Scientist: The target is a metallopeptidase family protein from unclassified Anaerotignum: MISMEEFEILADQVANEIPSVFYNGLNGGIRLKEEERLHPLSREKAPVYILGLYIKDEFLGCRIELYYGSFAKVCRNFVKERMIKEIRDVLRHEFQHHVEIMCGNIDLILEDEKELKKIEKRRRRNM

The starting minibinder is: MKIIIASSIAKLLEDGSIRRGYFMVIYRIEDGKPTIIAYANFDFVESEEELKEVAEKLIEMVQ

Modelled complex:
């Protein structure tokens, strides 16, 4: 199991693989957190960890967070090469969200917004 | 003010393998209270109750 310091080195190496244009609009950067984060539906026998988050705030901007504690648990028996692959997969996925949102995949978000509002209306009537 | 949270998650199975999954929630703050606008990519969720629970807890986690 790697240390937080080694995780930081590996994550930085992977981040340098991302083309600079993909960082446009990512004013909060990539933040490495020492803690582990459990998913809300995690169970003792089937733990579910949050490895990374992409957060877009309308006023504060965009950031990515990676959780060393979660990677350490999920990758506890991985050799270094496999660990790097997991970091790469998570980071590339978070950048995919960033690019999709910045390129205006707003129609999918608006469609989901309409569906959620219908559900909220029904909930109020049942109260 | 709209906020988007997209998470990358890993379920650790009993045999030591992992299953990757994702969850996205979009919400806004109205009168100091979060209101969920939309969900997407809701892996490992099996009901509407679980969907809301995950979204609310992710919002708490980020706040």

Colleague: All structures and binding effects here are computed, and only experiments could confirm them.

Scientist: Could A to T at position 6, M to L at 24 and V to I at 54 boost binding?

Colleague: No, predicted binding falls sharply. Binder A6 and M24 originally touch target H97, and V54 meets target H39, P40 and L41. The variant has no reliable pose, obscuring the cause.

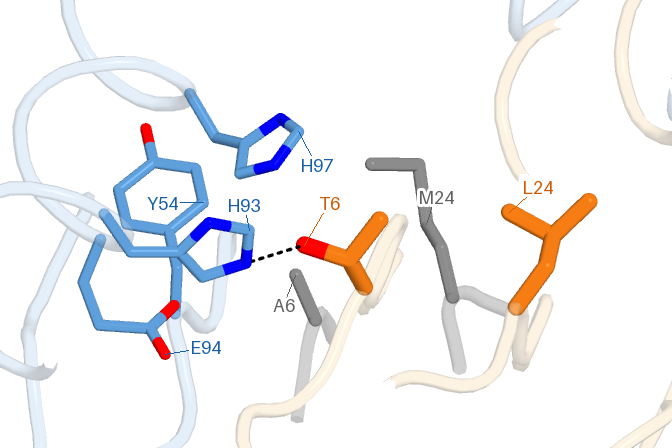
Binder positions 6 (A to T) and 24 (M to L) near target Y54 and H97, with old side chains gray, new ones orange and target residues blue. Only one of the repeated predictions is pictured each time, with dashes for its possible hydrogen bonds; the text counts only contacts that most of the models share.

Scientist: Would V to L at position 54 alone be a gain or a loss?

Colleague: A predicted loss. Leucine keeps valine's partners, but binder M24 leaves target H97. Perhaps the longer side chain nudges the binder out of place.

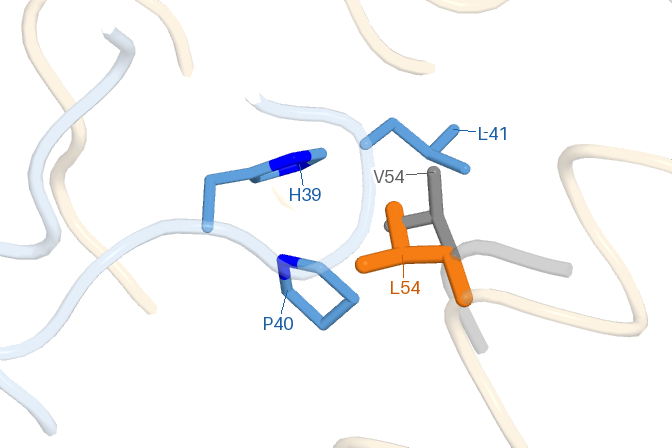
V to L at position 54, near target H39, P40 and L41.

Scientist: Good or bad: S to W at position 7, Y to L at 22 and Y to W at 39?

Colleague: Very bad, by prediction, with no dependable pose. Binder Y22 and Y39 normally rest against target H93 and L116. Tryptophan at 7 may crowd the neighbouring target strand.

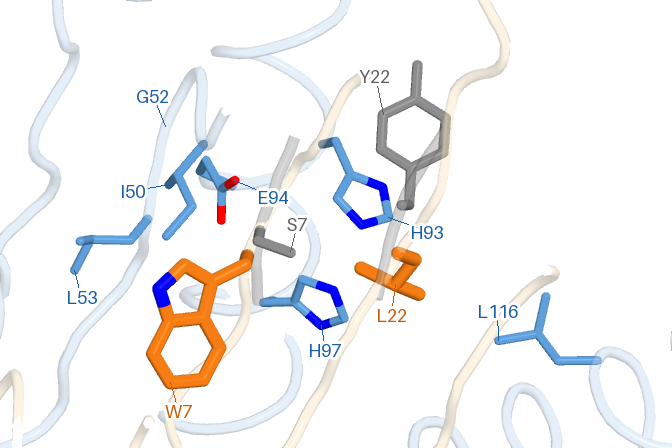
S to W at position 7 and Y to L at 22, near target G52 and H93.

Scientist: Would you expect A to D at position 6, N to D at 41 and M to E at 61 to destabilise the complex?

Colleague: No, predicted stability rises, making this the incumbent. Binder D6 keeps alanine's backbone pairing with target Y54 and adds hydrogen bonds to target H93 and H97, possibly outweighing repulsion from target E94. Binder E61 trades methionine's packing on target R37 and I50 for a backbone-mediated hydrogen bond to R37. Binder D41 makes little contact. No replacement earns sole credit.

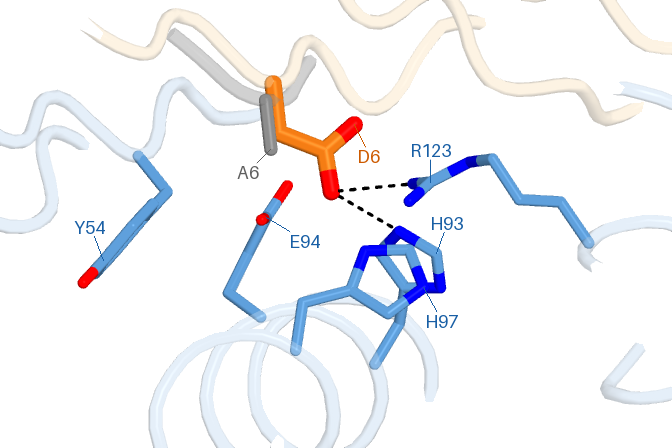
A to D at position 6, near target H93, E94 and H97.

Scientist: After K to G at position 11, D to N at 41 and F to D at 44, is binding tighter or weaker?

Colleague: Weaker, the prediction suggests. Binder positions 11 and 44 give up packing against target V48 and L41, plausibly leaving those hydrophobic side chains exposed.

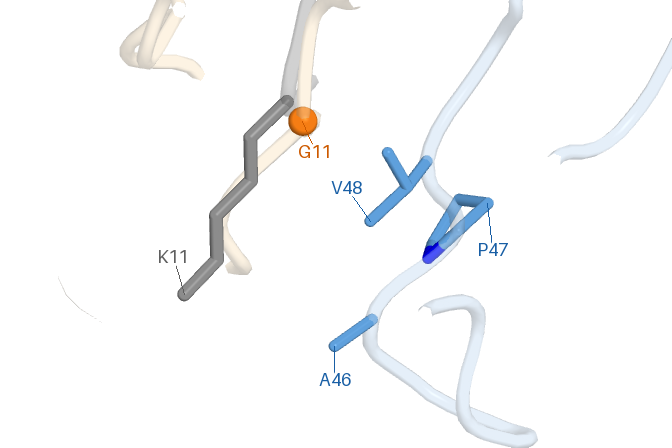
K to G at position 11, near target P47 and V48.

Scientist: Does binding get worse or better with S to T at position 8, A to K at 38 and F to Y at 42?

Colleague: Much worse is expected, and no convincing pose emerges. Binder S8 normally pairs with target L51 and G52 beside V90, where threonine's extra methyl may not fit, though the other replacements could matter.

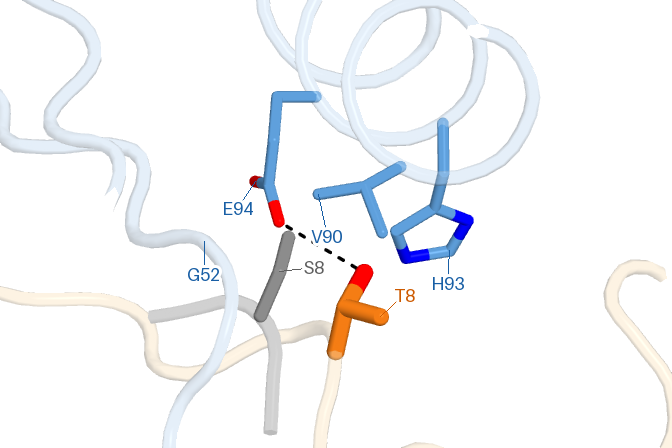
S to T at position 8, near target G52 and V90.

Scientist: Could S to D at position 7, K to E at 11 and D to E at 43 strengthen binding?

Colleague: No, predicted binding drops steeply. Binder D7 still hydrogen-bonds to target H39 and E11 still touches target V48, but binder E61 loses its bond to target R37. Added negative charge near target E94 might contribute.

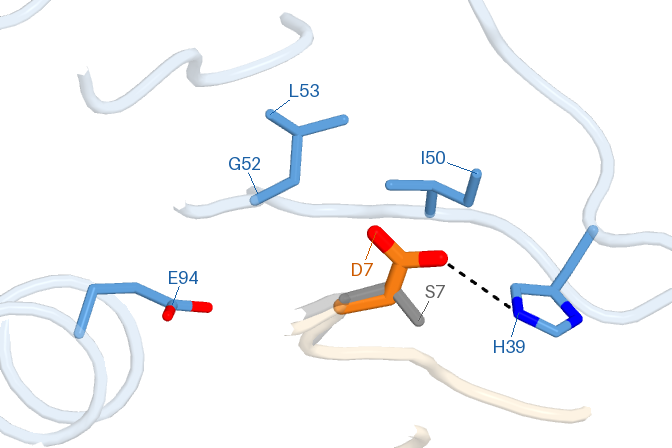
S to D at position 7, near target H39 and E94.

Scientist: Is K to E at position 52 a gain or a loss?

Colleague: A predicted gain, and the new incumbent. Neither side chain steadily contacts the target, so the effect is probably indirect. Target H97 switches its hydrogen bond from binder D6 to D41.

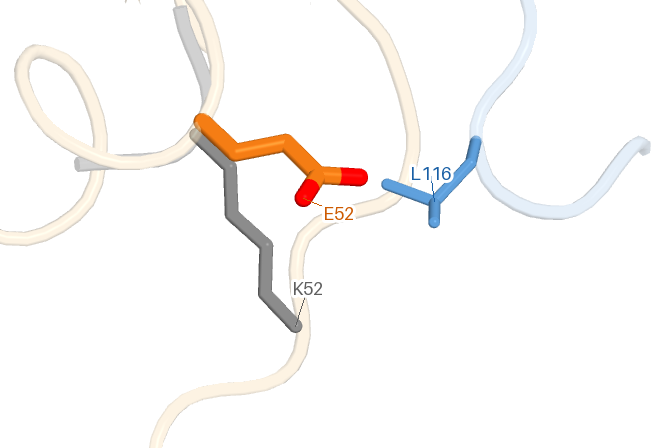
K to E at position 52, with target L116.

Scientist: Good or bad: D to G at position 6, S to A at 8 and A to F at 10?

Colleague: Very bad, as modelled. Binder position 6 loses its bonds to target Y54 and H93, and position 8 those to target G52 and E94. Binder F10 reaches target E86, apparently without compensating.

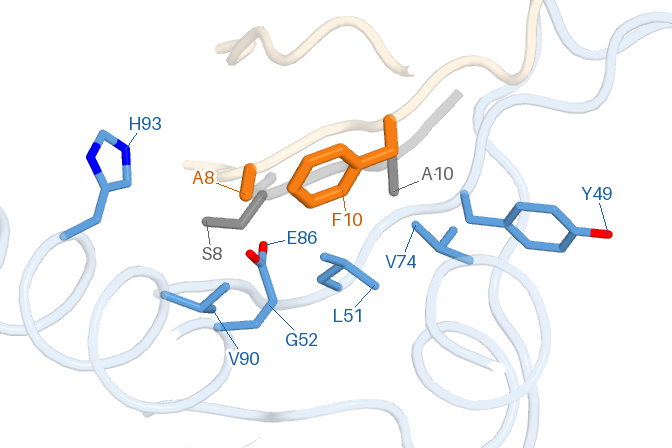
S to A at position 8 and A to F at 10, near target V74, E86 and V90.

Scientist: Would I to R at position 5 destabilise the complex?

Colleague: Yes, severely, by prediction. Isoleucine only grazes the target, whereas arginine brings positive charge near target R37. Repulsion may explain why binder S7, S8 and E61 lose hydrogen bonds to target H39, E94 and R37.

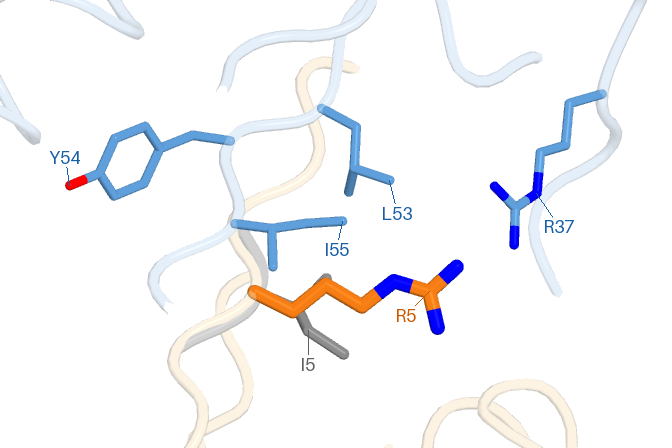
I to R at position 5, near target R37 and L53.

Scientist: After K to F at position 2, Y to Q at 22 and D to Y at 43, is binding tighter or weaker?

Colleague: Far weaker in the prediction. Binder F2 retains contact with target L110 but loses the hydrogen bond to target E58. Binder Q22 only brushes target H93, suggesting the aromatic ring was useful.

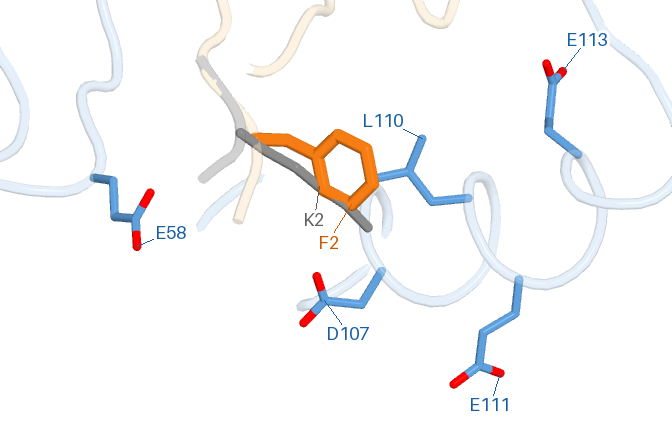
K to F at position 2, near target E58 and L110.

Scientist: Is binding worse or better with E to Y at position 14?

Colleague: Much worse is predicted. Either side chain merely skims target K45, yet the binder shifts and its S7 loses the bond to target H39. Local contacts don't explain this.

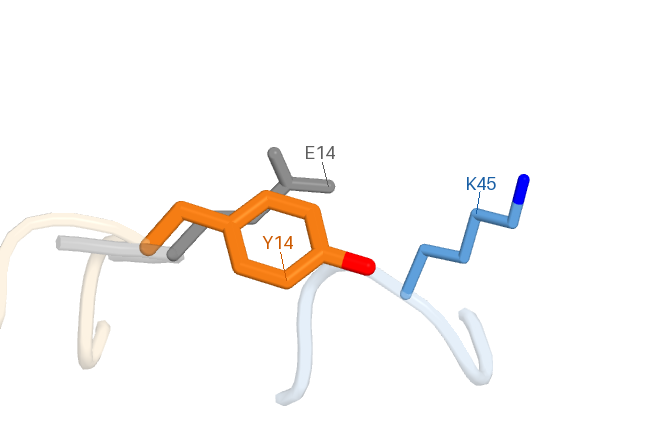
E to Y at position 14, near target K45.

Scientist: Could D to S at position 6, I to E at 37 and V to I at 45 boost binding?

Colleague: No, modelled binding declines. Binder S6 hydrogen-bonds to target E94 instead of H93, and position 37 leaves target L110. Relieving the charge repulsion at 6 appears insufficient here.

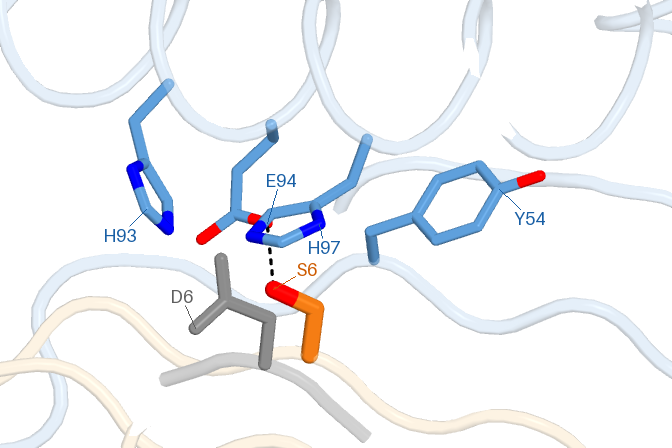
D to S at position 6, near target H93 and E94.

Scientist: Would S to N at position 8, F to Y at 23 and A to K at 40 be a gain or a loss?

Colleague: A large predicted loss, despite a new salt bridge from binder K40 to target D112. Binder Y23 still touches target H39. Binder N8 keeps its backbone pairing but loses serine's bond to target E94, a possible cause.

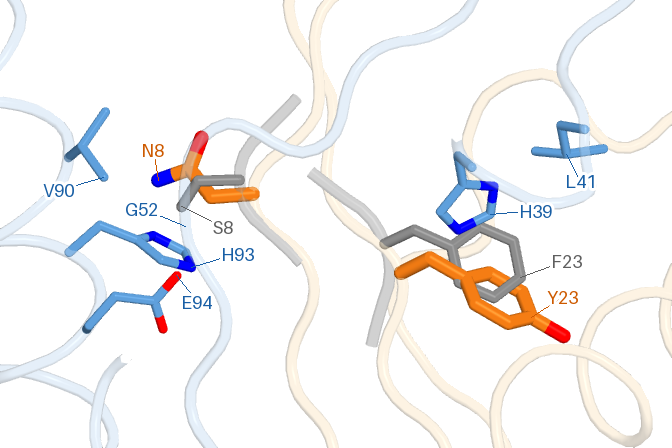
S to N at position 8 and F to Y at 23, near target H39 and E94.

Scientist: Good or bad: I to L at position 3, T to V at 35 and I to T at 37?

Colleague: Good, by prediction, so this becomes the incumbent. Binder L3 sits against target D57 and E58, where isoleucine made little contact, and binder K2 and I4 gain contacts with target K56 and Y54. Better seating of this strand may offset position 37 leaving target L110. Binder V35 makes no lasting contact.

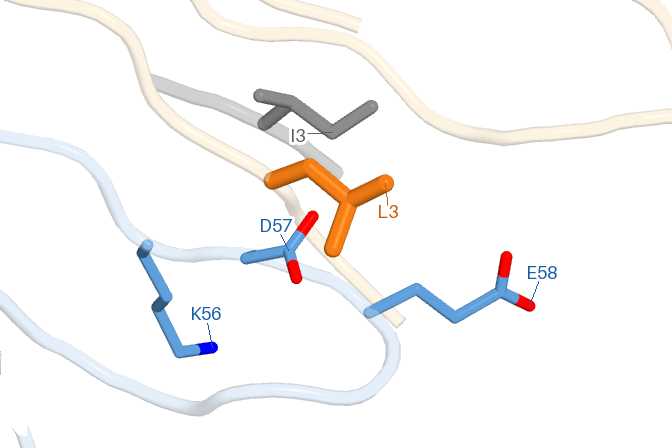
I to L at position 3, near target K56, D57 and E58.

Scientist: Would A to W at position 10, Y to K at 39 and S to M at 47 destabilise the complex?

Colleague: Yes, a drastic weakening is predicted, with no trustworthy pose. Tryptophan may overfill alanine's space beside target L51 and V74, while lysine may suit target L116 less than tyrosine does.

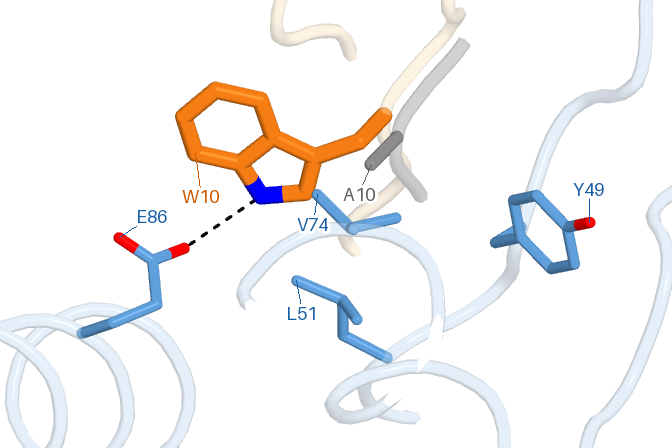
A to W at position 10, near target L51 and V74.

Scientist: Which design is best overall?

Colleague: The incumbent, carrying L3, D6, V35, T37, D41, E52 and E61, is predicted to bind far better than the start: MKLIIDSSIAKLLEDGSIRRGYFMVIYRIEDGKPVITAYADFDFVESEEELEEVAEKLIEEVQ

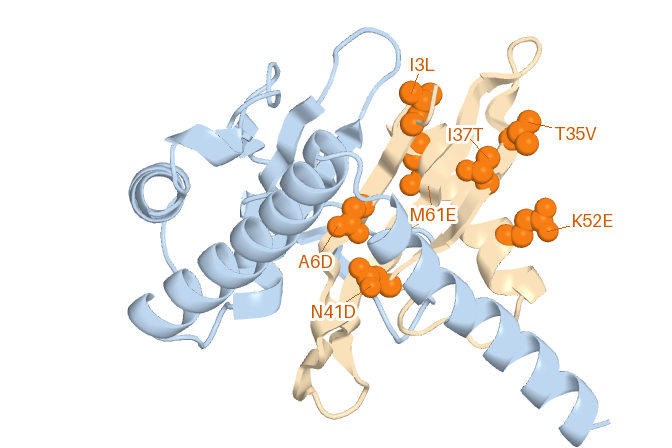
The final complex, target pale blue and binder pale orange, with changed side chains as orange spheres.

Scientist: What does this target want from a binder?

Colleague: The predictions favor a strand, binder positions 4 to 12, pairing its backbone with target residues 47 to 56. They favor aspartate at 6 for target H93, serines at 7 and 8 for target H39 and E94, and a small alanine at 10. Around it, binder R20 forms a salt bridge with target E86, Y22 and Y39 cover target H93 and L116, and D41 bonds to target H97. Leucine at 3, valine at 54 and glutamate at 52 are also favored.

They disfavor arginine at 5, tyrosine at 14, leucine at 54 and probably extra bulk at 7, 8 and 10, though those positions only ever change alongside others.